The target is a cupin domain protein from Egicoccus halophilus. The site comprised a helix face (E41, V42, Q45, L46, E49), a short strand (A58 to T61) continuing into a loop (L62 to T65), and a proline-rich stretch (E30 to V37). No binding was measured: all structures and outcomes here were computed.

Target sequence: MPFRGSDRDGTRQSGAHMNEQASSNPNVDERTPTPPVDLQEVGTQLMEEARGHDSGRAALTLTPTGGGPLKQTLLALCAGQGLAEHPSPGPATIQVLTGVGTLTSGGDELRLTPGSWAPVPLDRHAVSAEEDLLALLTVVPGTR

Starting nanobody: EVQLVESGGGLVQAGGSLRLSCVASGITFNRYRMAWYRQPPGNERDWVATIILGITQYADSVKGRFTVSRDNAKNTLYLQMNSLEPEDTATYYCWDNADNIWGQGTLVTVSS

Predicted complex (target, then binder):
């Protein structure tokens, strides 16, 4: 609980209480800020993780599971690797932090370079890395 | 099912040291990002320290005194607390980003 364990905190979080069923105490609305995450620093280490995987990929979800509809994931792809063609789980975007890649959908290709931002098609799409690619993926799963 | 269990709390005199442990169990995608929080008596739960892969971050109030670390082979997150002050008195909680769960907490009491 971000505040005291008083009833007032529960009232403020009425929407969260609708799904309350004796589960673990979620990471609820906290008043104490955590420091920002340095995506370049973390990304460098995530790329090293990716190099250690047979797939040449690693991902770190930045938003906690169940903490809301928005999911943001830092994705590392070694050069020559990628994500096979798949549909998007909901509205999504990709932002490139470092490296070069290609977003492919329906035969069209979109080259992504550092600083690029692009919507990810809901239809089947693929991402490939030409250079070691570090990207921030944002998605709202389950278009409800 | 994923669970976190904290231990190592207790009563210690000011200036003393304690090491807290958080043992994680259950299968999850990854545990790259974990954190320690604390809740002083009658107050809000405050962030203490985070570990993300090999990178550590600390609240200003604990920098230089506390060290977060982990042993991936034992699925255990640690908080080494040195130079403890009465203001460090709190229930300490372990948190796992991947599953967004907390442990039950371990009480640390620092006497004057």
């Amino acid at each position: 609980m971000p505040f005291r364990g008083s009833d007032r905190d529960g009232t403020r979080q009425s929407g969260a209480h609708m799904n309350e069923q004796a589960s673990s105490n979620p990471n609820v609305d906290e008043r104490t800020p955590t420091p920002p995450v340095d995506l370049q620093e973390v990304g460098t280490q995530l790329m090293e993780e990716a190099r250690g995987h047979d797939s040449g990929r690693a991902a770190l979800t930045l938003t906690p599971t169940g903490g809301g509809p928005l999911k943001q994931t830092l994705l590392a792809l070694c050069a020559g690797q990628g994500l096979a063609e798949h549909p998007s789980p909901g509205p999504a975007t990709i932002q490139v932090l470092t490296g070069v890649g290609t977003l492919t959908s329906g035969g069209d290709e979109l080259r992504l370079t550092p600083g690029s931002w692009a919507p990810v098609p809901l239809d089947r799409h693929a991402v490939s890395a030409e250079e070691d690619l570090l990207a921030l993926l944002t998605v709202v799963p389950g278009t409800r | 099912e994923v669970q976190l269990v904290e231990s190592g709390g207790g009563l210690v005199q000011a200036g003393g040291s304690l090491r807290l442990s958080c043992v994680a169990s259950g299968i999850t995608f990854n545990r790259y990002r974990m954190a320690w929080y604390r809740q002083p008596p009658g107050n809000e739960r405050d962030w203490v320290a985070t570990i993300i892969l090999g990178i550590t971050q600390y609240a200003d109030s604990v920098k230089g005194r506390f060290t977060v670390s982990r042993d991936n082979a034992k699925n255990t997150l640690y908080l080494q607390m040195n130079s403890l002050e009465p203001e460090d008195t709190a229930t300490y909680y372990c948190w796992d980003n991947a599953d967004n769960i907390w442990g039950q907490g371990t009480l640390v009491t620092v006497s004057s």

Residues are numbered sequentially along each chain, not by an antibody scheme. Every change was made to the binder, and each candidate was compared with the parent sequence, the best design up to that point.

## Candidate 1: L53H

L53, in CDR2, lay against target Q45, L46 and E49. L53H appeared to compromise predicted binding severely, and the parent stayed. The variant had no reliable placement on the target. A polar ring was probably a poor substitute for an aliphatic side chain beside target L46.

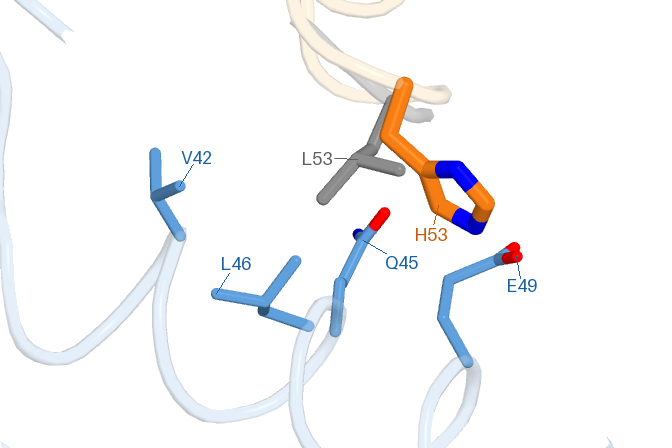
L53H, overlaid on the parent's pose, near target V42, Q45, L46 and E49, with the old side chain gray, the new one orange and target residues blue. Each close-up shows one of several predicted models, with close polar atoms joined by dashes; a bond that most other predictions lack is treated as absent in the text.

## Candidate 2: Y32K+R33P+I55V

In CDR1, Y32 rested on target L46, E49 and L60, and R33 hydrogen-bonded to the target's L62 backbone. In CDR2, I55 touched target E41, V42 and Q45. The binder bearing Y32K+R33P+I55V was predicted to engage less tightly than the parent and was dropped. Its pose was uncertain. Losing the aromatic ring or constraining CDR1 with proline could have hurt, but the effects were not separable.

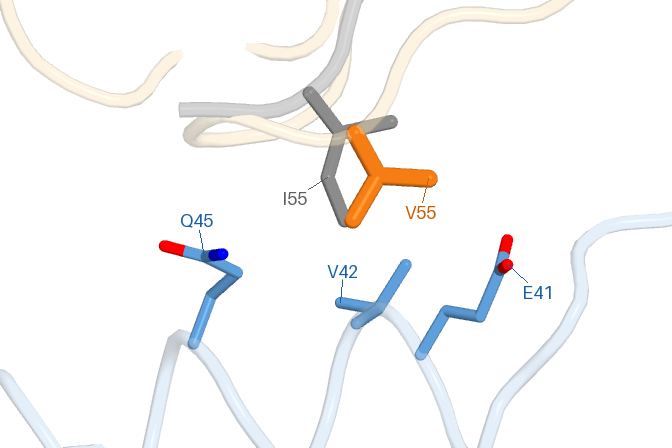
I55V beside target E41, V42 and Q45.

## Candidate 3: I55V

I55V alone shortened the side chain lying on target E41, V42 and Q45. The computed outcome was essentially no change, so the parent stayed. Valine kept those neighbors, while the pose shifted and framework E44 met target E30. This suggested that the CDR1 changes had contributed to the previous decline.

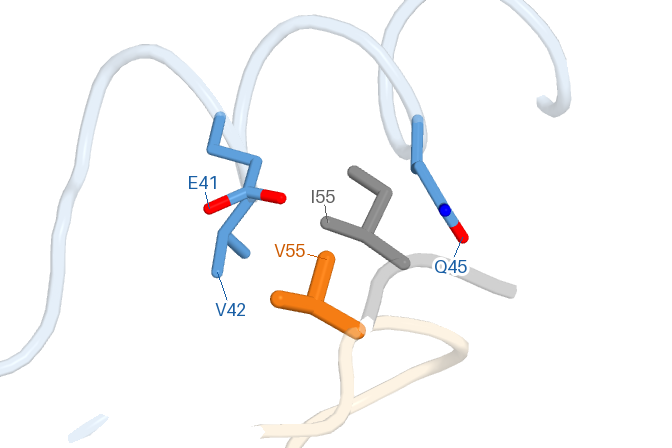
I55V with target helix residues E41, V42 and Q45.

## Candidate 4: R33K

R33K replaced the arginine bonded to the target's L62 backbone. It appeared to boost predicted binding and became the parent. Lysine only grazed target T34, L60 and L62, but the binder resettled: framework Y37 met target R31, and framework R45 and W47 formed backbone hydrogen bonds with target T32. The gain may have come from this closer framework fit.

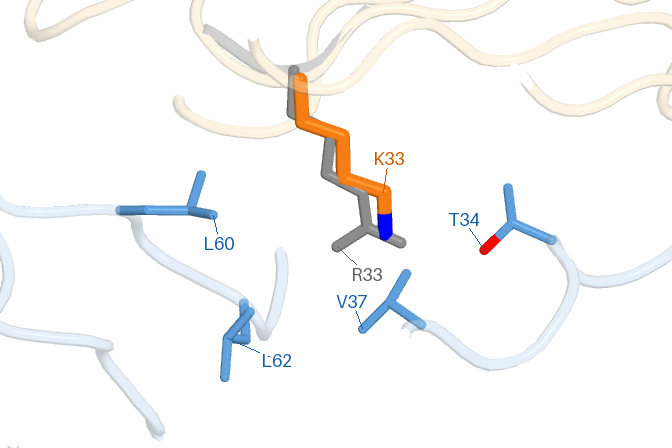
R33K among target T34, V37, L60 and L62.

## Candidate 5: N97H

N97, in CDR3, hydrogen-bonded to the target's T61 backbone. The binder bearing N97H was predicted to engage far less tightly than the parent and was set aside. No dependable pose emerged. The bulkier ring may have fitted poorly where a small amide had reached the target's main chain.

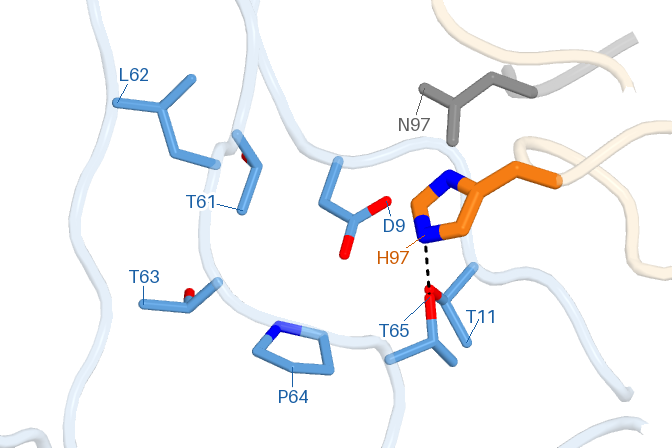
N97H near target D9, T11 and T61 to T65.

## Candidate 6: R31N

The binder's R31, in CDR1, had no stable contact with the target. With R31N, the computed outcome was an improvement, and R31N+R33K became the parent. The asparagine made no stable contact either, but neighboring N30 now lay against target L60 and T61 and hydrogen-bonded to T61. The effect was presumably indirect, perhaps through the shape of CDR1.

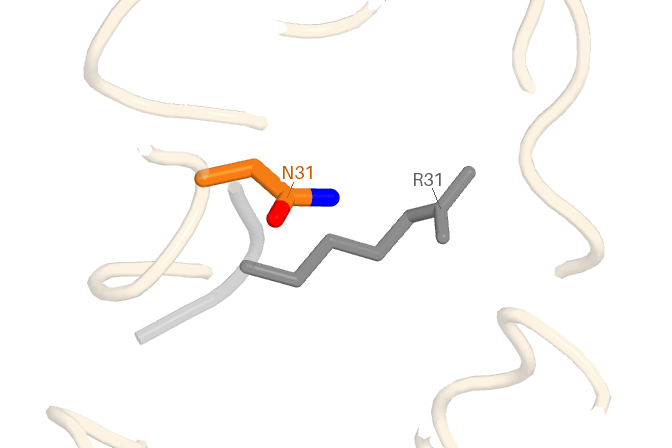
R31N, with no target residue near enough to draw.

## Candidate 7: I55V

I55 still touched target E41, V42 and Q45. In this parent, I55V appeared to compromise predicted binding and was not kept. Valine lost target Q45, the pose moved, and binder N30 left target L60 and T61. New hydrogen bonds from binder K33 to target L62 and from binder N97 to target T65 apparently did not compensate. The effect of valine thus seemed to depend on the surrounding sequence.

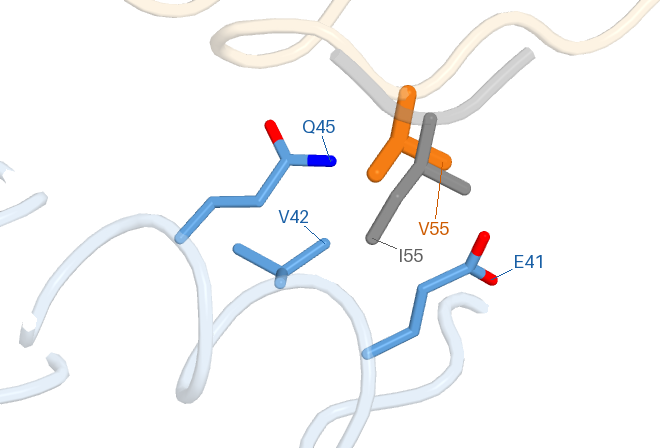
I55V alongside target E41, V42 and Q45.

## Candidate 8: Y32D

Binder Y32 spanned target L46, E49, A59 and L60. The binder bearing Y32D was predicted to engage less tightly, so the parent stayed. Aspartate retained only target L60, and in the shifted pose binder N30 lost its hydrogen bonds to target A59 and T61. A short carboxylate likely could not cover the leucines, and may have been repelled by target E49.

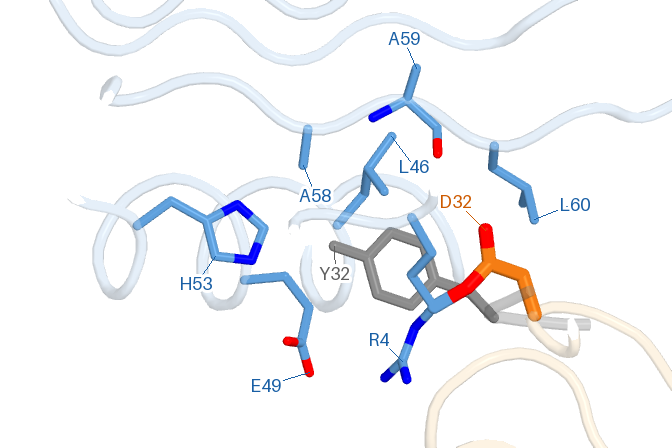
Y32D near target R4, L46, E49, H53 and A58 to L60.

## Candidate 9: N97H

N97H again replaced the CDR3 amide bonded to the target's T61 backbone, now alongside R31N+R33K. The computed outcome was a decline, and the change was dropped. Histidine bonded to the backbone of target T61 and L62 and touched L62 and P64, while binder N30 lost target L60 and T61. Despite its added contacts, the ring may have been awkward to accommodate, as before.

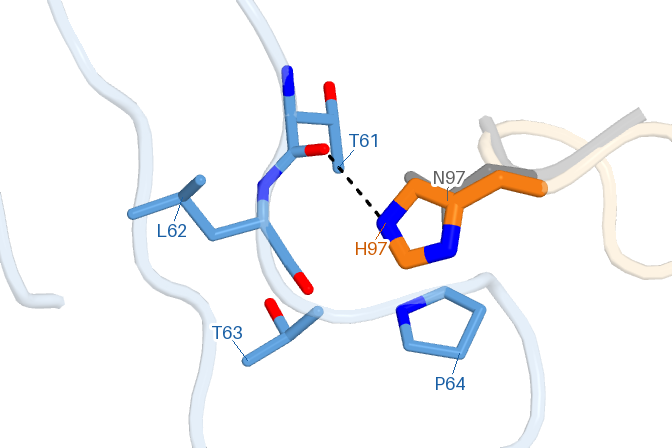
N97H beside target T61 to P64.

## Candidate 10: A98I

A98, in CDR3, touched target T61 and used its backbone to bond with both the backbone and side chain of target T65. A98I appeared to compromise predicted binding severely and was rejected. Only the bond to the T65 side chain survived, the pose shifted, and binder N30 lost contacts along the target strand. The branched side chain probably prevented a close main-chain approach.

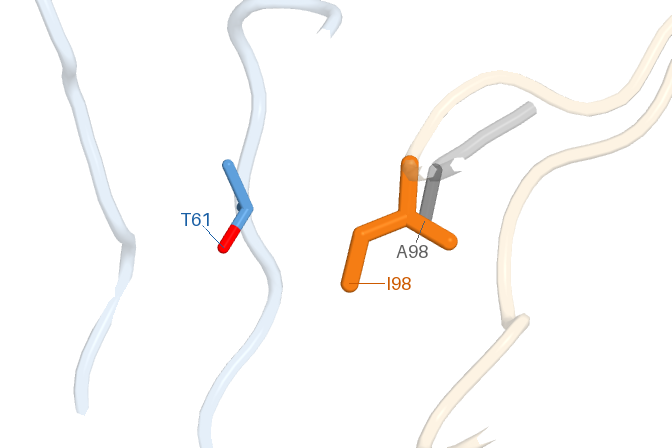
A98I next to target T61.

## Candidate 11: K33Y+L53V+I55V

In the parent, K33 touched and hydrogen-bonded to target T34, L53 lay on target Q45, L46 and E49, and I55 on target E41, V42 and Q45. The binder bearing K33Y+L53V+I55V was predicted to engage more tightly and became the parent.

Y33 rested on target V37, V53 kept leucine's neighbors, and V55 lost target Q45. As the pose shifted, binder I52 reached target L60 and binder N97 bonded to the target's L62 backbone. Binder N30 lost target L60 and T61, so those contacts seemed dispensable. Smaller CDR2 side chains and an aromatic at 33 may have fitted well together, but no single change could be credited.

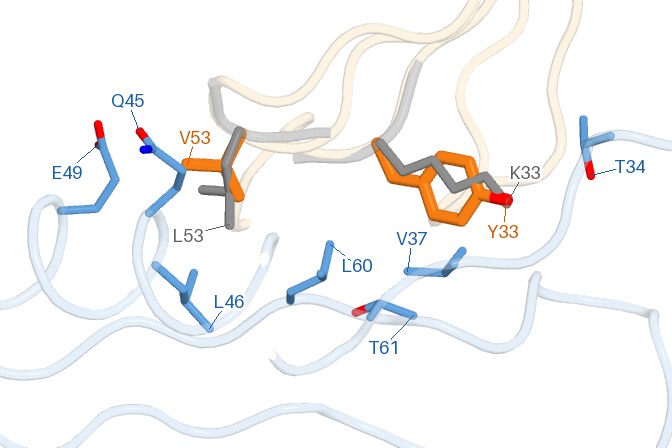
L53V and K33Y, with the old binder overlaid on the new pose, near target T34, V37, Q45, L46, E49, L60 and T61.

## Candidate 12: Y33E+T50R+N97I

Binder Y33 lay on target V37, T50 in CDR2 grazed target T34 and P35, and N97 bonded to the target's T61 and L62 backbone. With Y33E+T50R+N97I, the computed outcome was a steep decline, and the parent stayed.

E33 and I97 scarcely reached the target. R50 bonded to the backbone of target P35 and P36, but the pose moved and binder Q57 lost those same prolines. Isoleucine cannot make asparagine's side-chain hydrogen bonds, and glutamate probably suited the nonpolar surroundings poorly, though neither was tested alone.

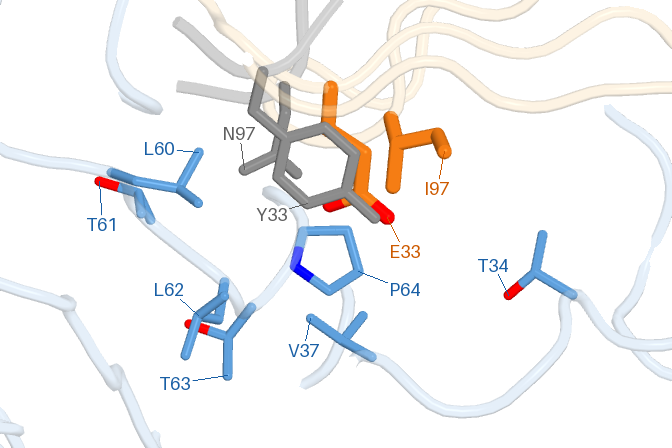
Y33E and N97I near target T34, V37 and L60 to P64.

## Candidate 13: V55E

V55 rested on target E41 and V42. V55E appeared to compromise predicted binding severely and was discarded. The complex had no trustworthy pose. Glutamate would have placed a negative charge near target E41 and removed nonpolar cover from target V42, both plausible penalties.

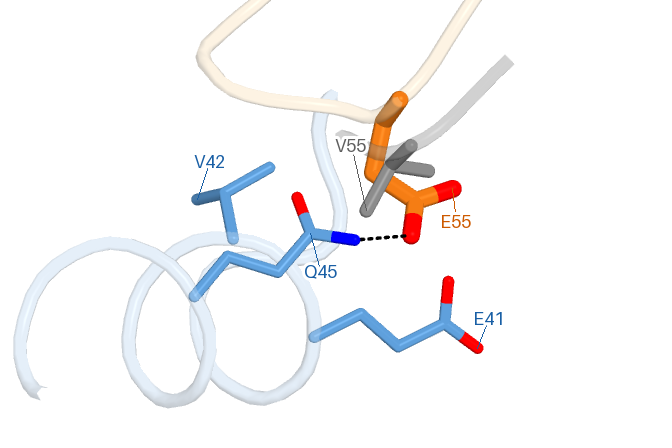
V55E by target E41, V42 and Q45.

## Candidate 14: N100Q

N100, in CDR3, touched target P64 and T65 and bonded to the T65 backbone. The binder bearing N100Q was predicted to engage far less tightly, leaving the parent in place. Glutamine kept only target P64. The pose shifted, separating binder Y33 from target V37 and framework Y37 and R45 from target T34 and T32, respectively. The extra methylene probably put the amide out of register.

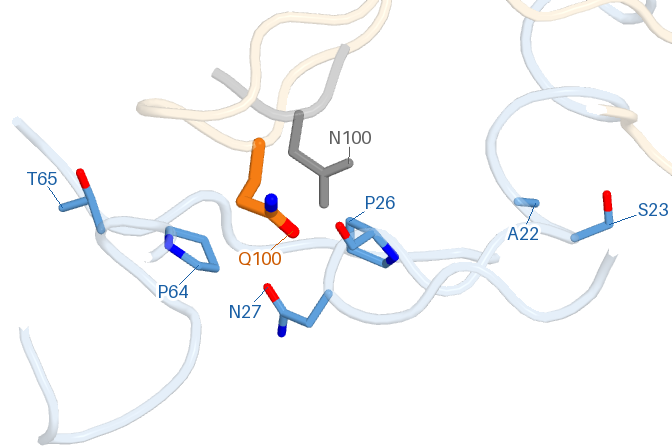
N100Q near target A22, S23, P26, N27, P64 and T65.

## Candidate 15: Y33I

Y33I replaced the CDR1 ring lying on target V37. The computed outcome was a large decline, and the change was not kept. Isoleucine instead contacted target L60 and L62. In the altered pose, binder N97 gained target P64, but binder Y32 lost target A59, and framework Y37 and R45 again lost target T34 and T32. Since lysine had also been favored here, reach may have mattered more than hydrophobicity.

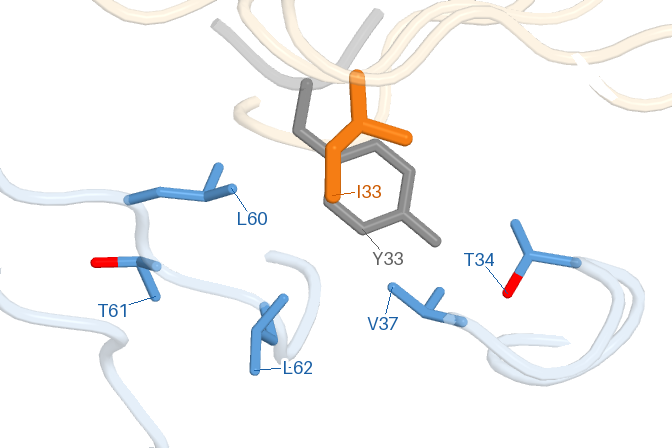
Y33I among target T34, V37 and L60 to L62.

## What the predictions favored

The best design was candidate 11, carrying R31N+R33Y+L53V+I55V relative to the start. Its predicted binding was far better than the starting nanobody's, and its interface was modelled with confidence.

Final sequence: EVQLVESGGGLVQAGGSLRLSCVASGITFNNYYMAWYRQPPGNERDWVATIIVGVTQYADSVKGRFTVSRDNAKNTLYLQMNSLEPEDTATYYCWDNADNIWGQGTLVTVSS

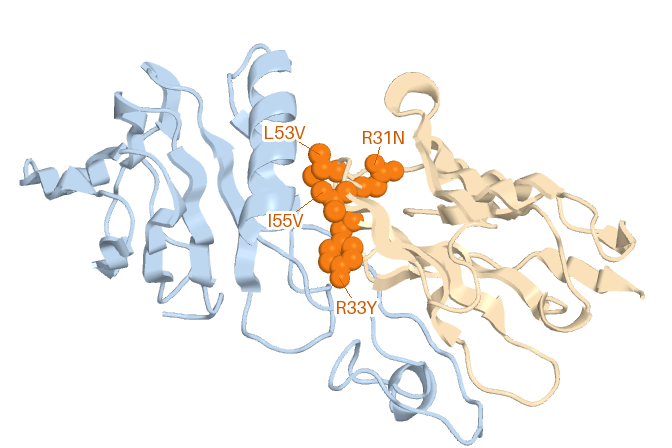
The final complex, with the target pale blue, the binder pale orange and side chains that differ from the start as orange spheres.

On the target helix, the predictions favored aliphatic side chains at binder 52, 53 and 55, and tyrosine at binder 32 bridging to target A59 and L60. Valines at 53 and 55 were favored in combination with Y33, which reached target V37; I55V alone brought no predicted gain.

Along target T61 to T65, they favored small CDR3 residues able to hydrogen-bond with the main chain: N97, A98 and N100. Asparagine was preferred to arginine at binder 31, apparently indirectly. Binder Y37, R45, W47 and Q57 held the proline-rich stretch in the model, although they were never varied.

The changes to avoid were acidic residues at binder 32 and 55, histidine at 53 and 97, isoleucine at 33, and longer side chains at 98 and 100. New local contacts were a poor guide by themselves, as several candidates gained them while predicted binding fell.